An exposed strand edge lined with arginines poses a mixed chemical problem: a binder has to satisfy bare backbone hydrogen-bonding groups while accommodating long, positively charged side chains and the hydrophobic residues between them. The site here belonged to large ribosomal subunit protein uL22 from Syntrophomonas wolfei subsp. wolfei.

Target sequence: MEARAIARYIRVSPFKARQVADLVRGKDTEEAMAILRYTNKKSAPLIRKVLQSAIANAEHNFDMDSNALVVSQIFIDEGPIVKRMRPRAYGRADVRRHRTSHITVVLREREVK

Starting minibinder, 84 residues: GGPPMTRDEEAALLERLVREALARRGVLSQYQVHVEPLPDDPDLFPIIINVIKKPNASLSDAELYAIFDESHAEVIRIDEERQQ

All structures were modelled and all binding effects predicted by scoring those models, with nothing measured.

At the start, the binder's second strand paired with the target, its Ile47, Ile49, Val51 and Lys53 making backbone hydrogen bonds to target Arg8, Ile6, Arg4 and Glu2, respectively. From the binder's second helix, Asp61 and Asp69 formed salt bridges with target Arg4 and Arg8. Each candidate was made from, and compared with, the best design so far, the incumbent.

The first candidate combined P4L with Q83W and was inferior by the score. Binder Leu4 reached target Arg86, where the loop proline had held no steady contact, while Trp83 at the end of the second helix only grazed target Pro87. The binder shifted, losing its hydrogen bond from Glu36 to target Ser53 and its salt bridge from Asp43 to target Arg11. Neither swap could be blamed separately.

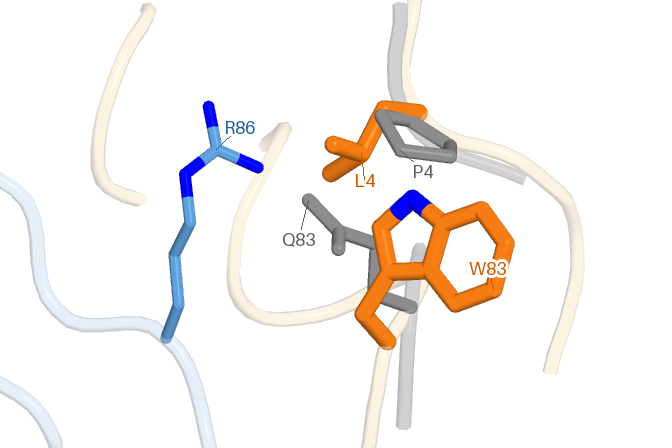
P4L and Q83W with target Arg86, the old binder laid onto the new pose; old side chains are gray, new ones orange and target residues blue. Each close-up shows one of several predicted models, with close polar atoms joined by dashes; the text counts only contacts that most of the models share.

F45Y with E80W scored about level with the start. Binder Tyr45 gave a previously unengaged loop position packing against target Met85 and Arg86, plus a hydrogen bond to the latter. Trp80 lay against target Arg88, whereas the glutamate had touched target Arg84. The added contacts brought no net benefit.

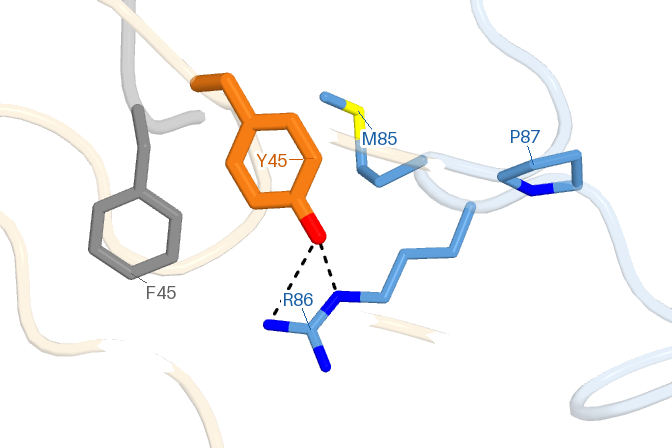
F45Y beside target Met85, Arg86 and Pro87.

Pairing L44G with I47A gave an inferior score. The binder's loop leucine had rested on target Arg11 and Met85, and glycine offered only a backbone hydrogen bond to target Arg86. The binder also moved, and its position 47 lost the strand pairing with target Arg8.

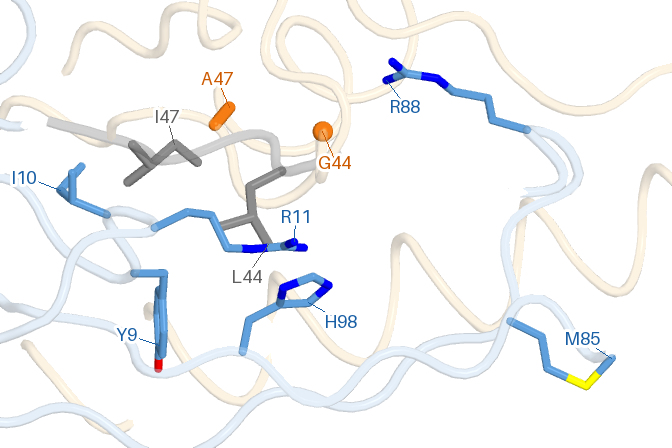
L44G and I47A, with target residues including Tyr9, Arg11 and Met85.

I47A alone was slightly superior by the score and became the incumbent. Alanine kept the backbone bond to target Arg8, and binder Phe68 now settled against that arginine, perhaps given room by the smaller side chain. This also implicated L44G in the preceding setback, plausibly because glycine removed packing and loosened the loop leading into the paired strand.

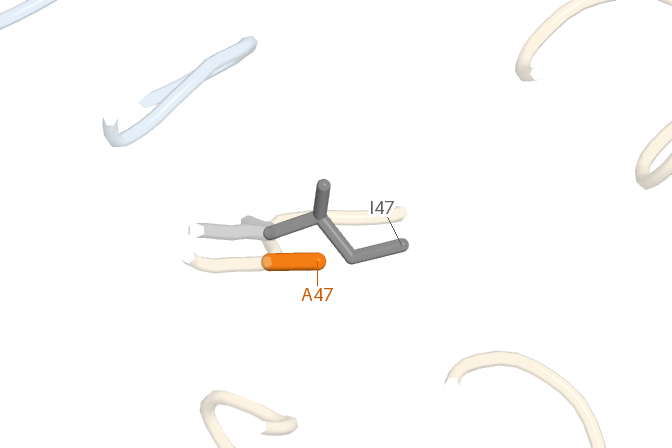
I47A, with no target residue near enough to be drawn.

Q32L, in the binder's first strand, left the score essentially unchanged. A hydrogen bond to target Asn61 gave way to hydrophobic contact with target Phe62, apparently an even trade, and the glutamine stayed.

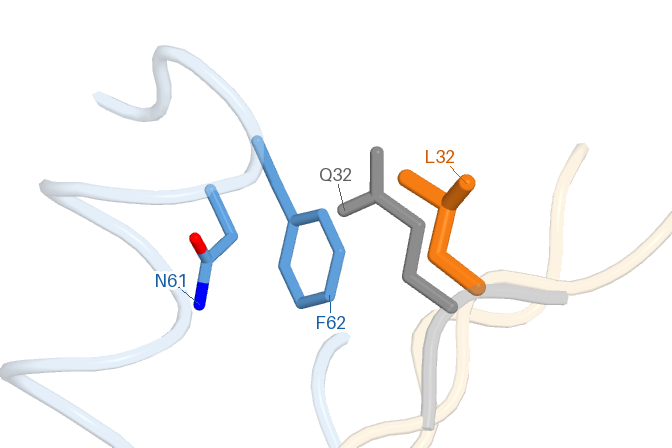
Q32L next to target Asn61 and Phe62.

E10M, in the first helix, proved superior by the score and was carried forward with I47A. The glutamate had formed a salt bridge with target Arg86, whereas methionine had no lasting target contact, so the direct contacts did not explain the gain. Binder Arg7 was no longer close to target Arg86, however, and relief of that repulsion may have contributed.

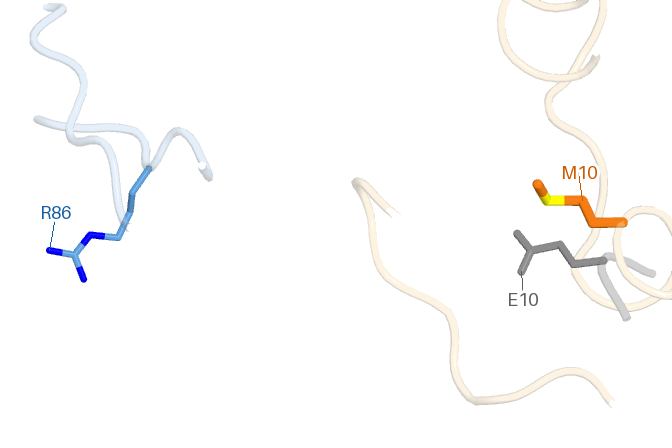
E10M shown with target Arg86.

The candidate carrying D41K and Y65D roughly tied with the incumbent and was not kept. Binder Lys41 still touched target Arg11 but could not replace the aspartate's salt bridge. Asp65 gave up the tyrosine's hydrogen bond to target Arg4 and its packing against target Ile6 and Phe75. Why these losses cost so little was unclear, though new contacts from the binder's first strand may have compensated.

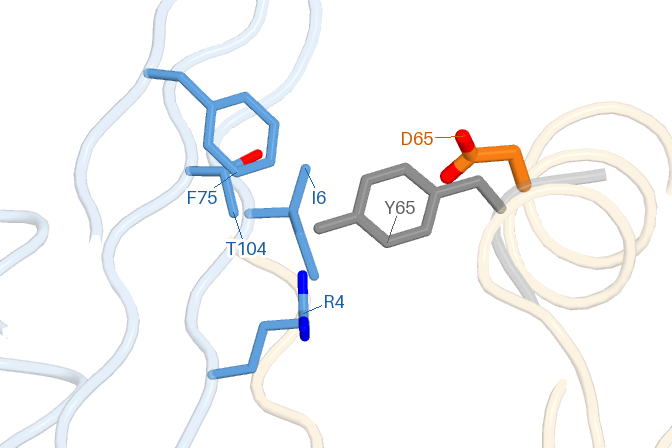
Y65D facing target Arg4, Ile6, Phe75 and Thr104.

By the score, A47V was inferior. Valine preserved the backbone bond to target Arg8, but binder Ile49 lost contact with that arginine. At the other end of the strand, binder Lys53 lost both its backbone bond and its packing with target Glu2. The cost may therefore have come from fraying some distance from the swap.

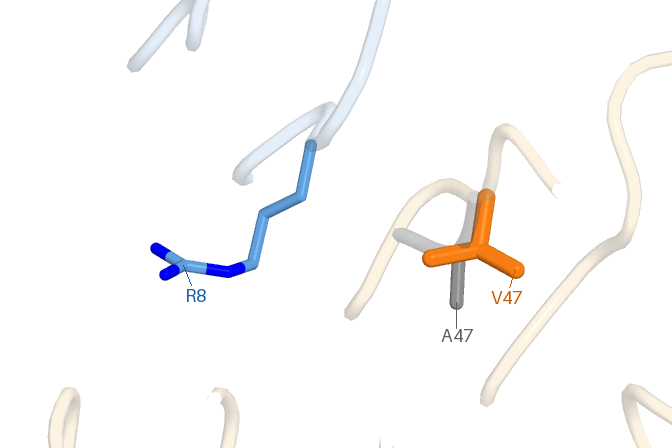
A47V beside target Arg8.

A47Q together with N50W made no appreciable difference to the score. Binder Gln47 added a hydrogen bond to target Arg8 and lay against target Arg8 and Tyr9. Trp50 covered target Ala5, Ser53 and Asn57 but gave up the asparagine's hydrogen bond to that serine, as did binder Glu36. Broader packing and lost polar contacts may have cancelled.

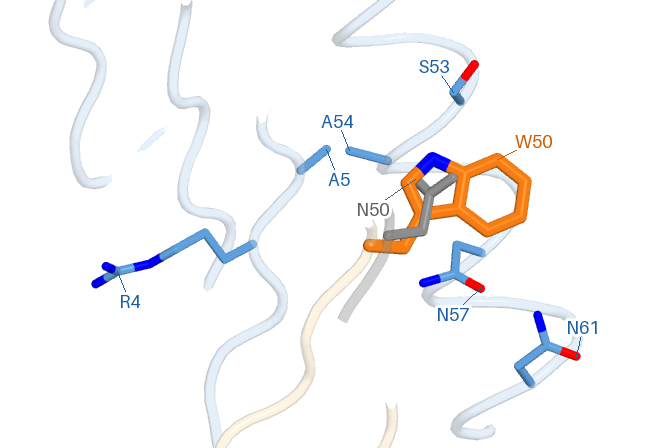
N50W among target residues including Ala5, Ser53 and Asn57.

H72Y, in the second helix, was probably inferior by the score. Histidine had hydrogen-bonded to target Arg8 and packed against both it and target Tyr9. The larger tyrosine kept the Tyr9 contact and reached target Val82, but left the arginine. Binder Lys53 again came away from target Glu2.

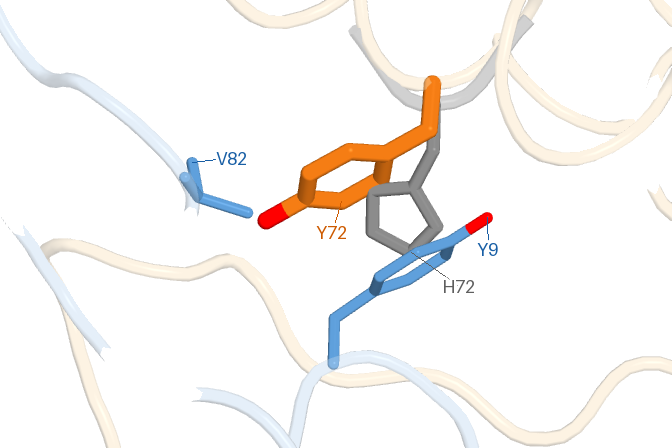
H72Y with target Tyr9 and Val82, the old binder laid onto the new pose.

With P55W, the score stayed about where it was. The proline, in the loop after the paired strand, had only brushed target Met1, and tryptophan found no stable partner. Its large ring seemed to have nothing to bury itself against there.

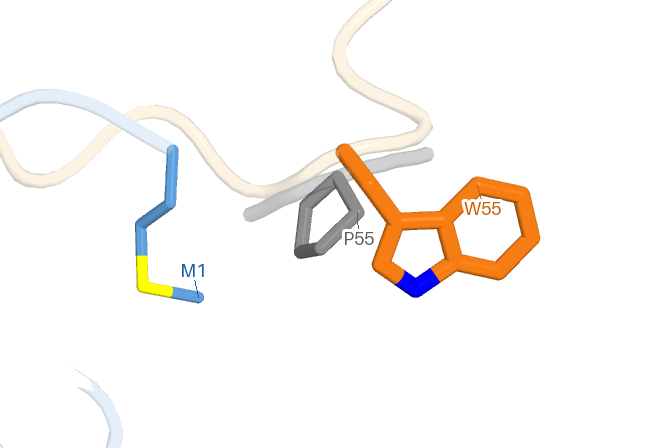
P55W near target Met1.

A47E also scored on a par with the incumbent, so alanine remained. Glutamate retained the backbone bond, formed a salt bridge with target Arg8 and packed against target Arg8 and Tyr9. Meanwhile, binder His72 lost its packing on that arginine, and binder Glu36 lost its hydrogen bond to target Ser53. An arginine that already had partners may have gained little from another.

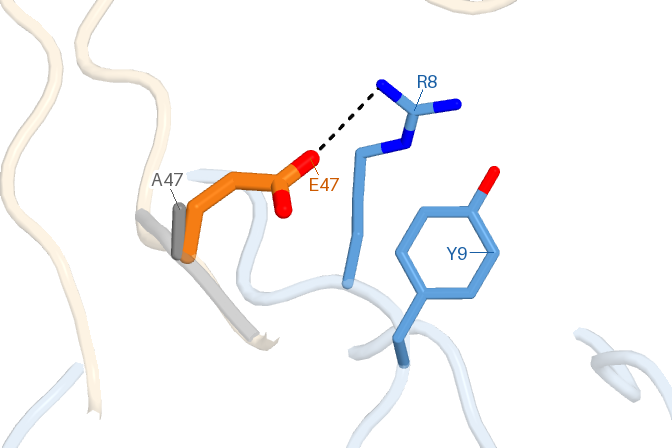
A47E alongside target Arg8 and Tyr9.

A47V combined with K53V was superior by the score, and both valines joined Met10 in the new incumbent. Binder Lys53 had made a salt bridge with target Glu2 but also sat near the like charge of target Arg4. Val53 kept the backbone bond to Glu2 and packed against Arg4, as binder Val51 now did too, while Val47 packed against target Arg8.

Since A47V alone had been inferior on the same background, the comparison credited K53V. Valine favors strand geometry and can rest on an arginine's aliphatic stem without repelling its charged tip, which likely outweighed the lost salt bridge.

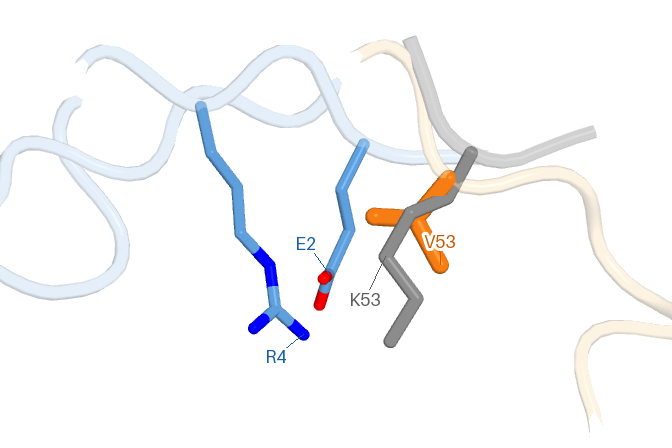
K53V with target Glu2 and Arg4.

P39E came out slightly inferior by the score. The loop proline had made no consistent target contact, and glutamate only skimmed target Arg11 and Leu46, forming no salt bridge. Binder Val47 and Ile49 both lost their packing on target Arg8. Proline's rigidity may have helped position the loop and the strand after it.

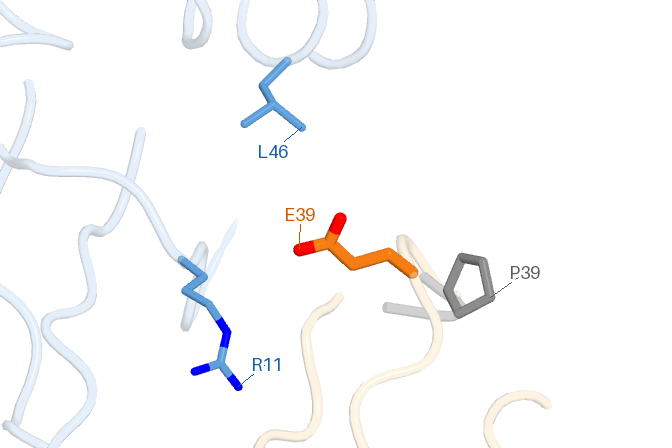
P39E near target Arg11 and Leu46.

L44I plus the reversion V53K was far inferior by the score. Binder Ile44 kept the leucine's contacts with target Tyr9 and Val82 but lost target Arg11. Lys53 put a positive charge back beside target Arg4, and binder positions 51 and 53 both stopped packing on that arginine. This agreed with the earlier case for valine, although the drop could not be divided between the two swaps.

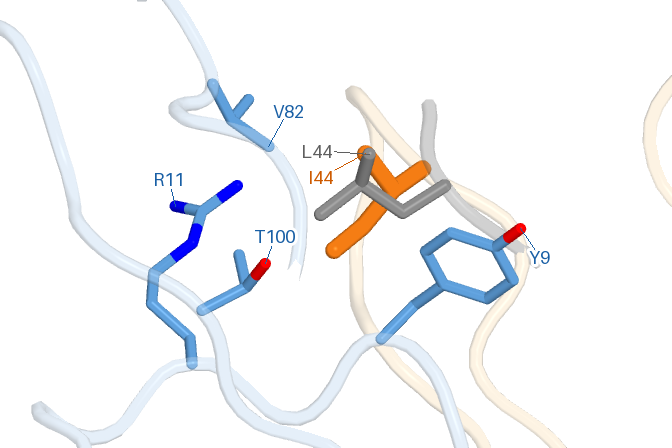
L44I with target Tyr9, Arg11, Val82 and Thr100.

I49L with I52V, both in the paired strand, also scored far below the incumbent. Binder Leu49 retained the backbone bond to target Ile6 and the contact with target Arg8. Binder Ile52 had nestled among target Met1, Ala3, Asn57 and Phe62, whereas the shorter valine touched only target Met1 and Asn61. Underfilling that space between strand and helix was a plausible cause, as was leucine's weaker strand preference, but neither swap was tested alone.

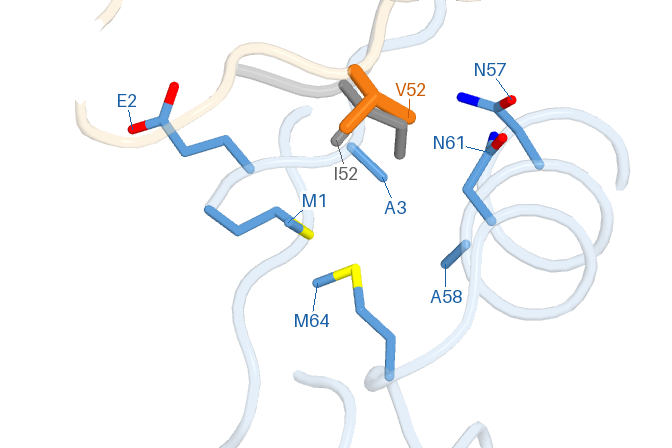
I52V among target residues including Met1, Ala3, Asn57 and Asn61.

H72Y, tried on this newer incumbent, was plainly inferior by the score. Tyrosine again kept contact with target Tyr9 while losing the histidine's hydrogen bond and packing with target Arg8. The same loss on two backgrounds suggested that the compact imidazole fitted beside this arginine better than a phenol did.

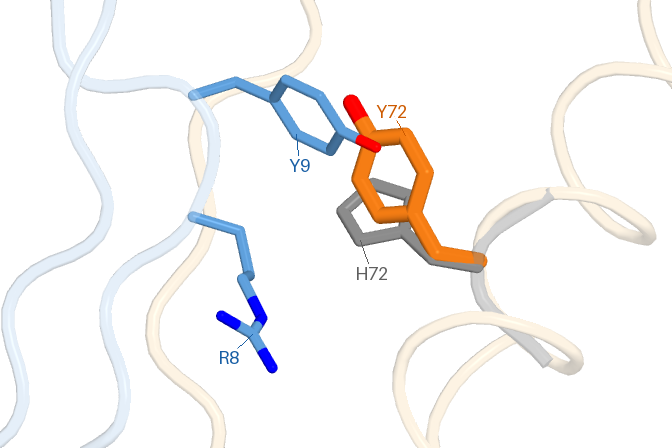
H72Y beside target Arg8 and Tyr9.

D41I was neither superior nor inferior by the score and was not adopted. The binder's loop exchanged a salt bridge with target Arg11 for hydrophobic contact with target Ile10 and Leu46. Neighboring acids may have covered the loss, since binder Asp43 paired with target Arg11 and binder Asp40 with target Lys49.

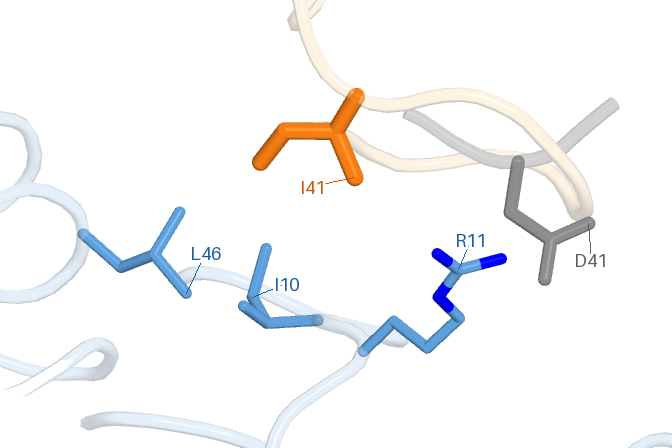
D41I with target Ile10, Arg11 and Leu46, the old binder laid onto the new pose.

The best design overall was the one produced by A47V with K53V. It differed from the start by E10M, I47V and K53V, was far superior to it by the score, and had a confidently predicted interface.

Final sequence: GGPPMTRDEMAALLERLVREALARRGVLSQYQVHVEPLPDDPDLFPVIINVIVKPNASLSDAELYAIFDESHAEVIRIDEERQQ

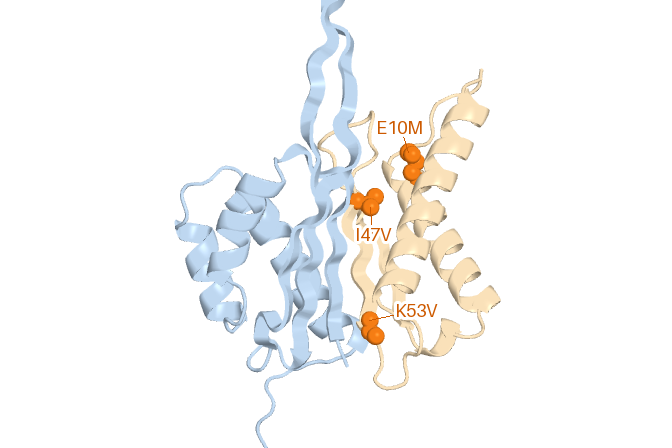
The whole final complex, with the target pale blue, the binder pale orange and side chains that differ from the start as orange spheres.

Against this target, the predictions favored an intact strand pairing from binder positions 47, 49, 51 and 53 to target Arg8, Ile6, Arg4 and Glu2. Position 53 did better with uncharged valine than with lysine, while position 47 accepted varied side chains, with no evidence that valine itself helped. On the strand's other face, binder Ile48 and Ile52 supplied hydrophobic packing between the target's strand and helix, and binder Asn50 hydrogen-bonded to target Ser53.

Around that strand, the favored design had Leu44 against target Tyr9, Arg11 and Val82, His72 against target Arg8, and aspartates at 41, 43, 61 and 69 paired with target arginines, although the one at 41 was replaceable. Away from the interface, methionine was preferred to glutamate at binder position 10. The predictions argued against a positive charge at 53, glycine at 44, tyrosine at 72 and the combined I49L and I52V swaps. Extra tryptophans brought no predicted gain in binding in any candidate that carried them.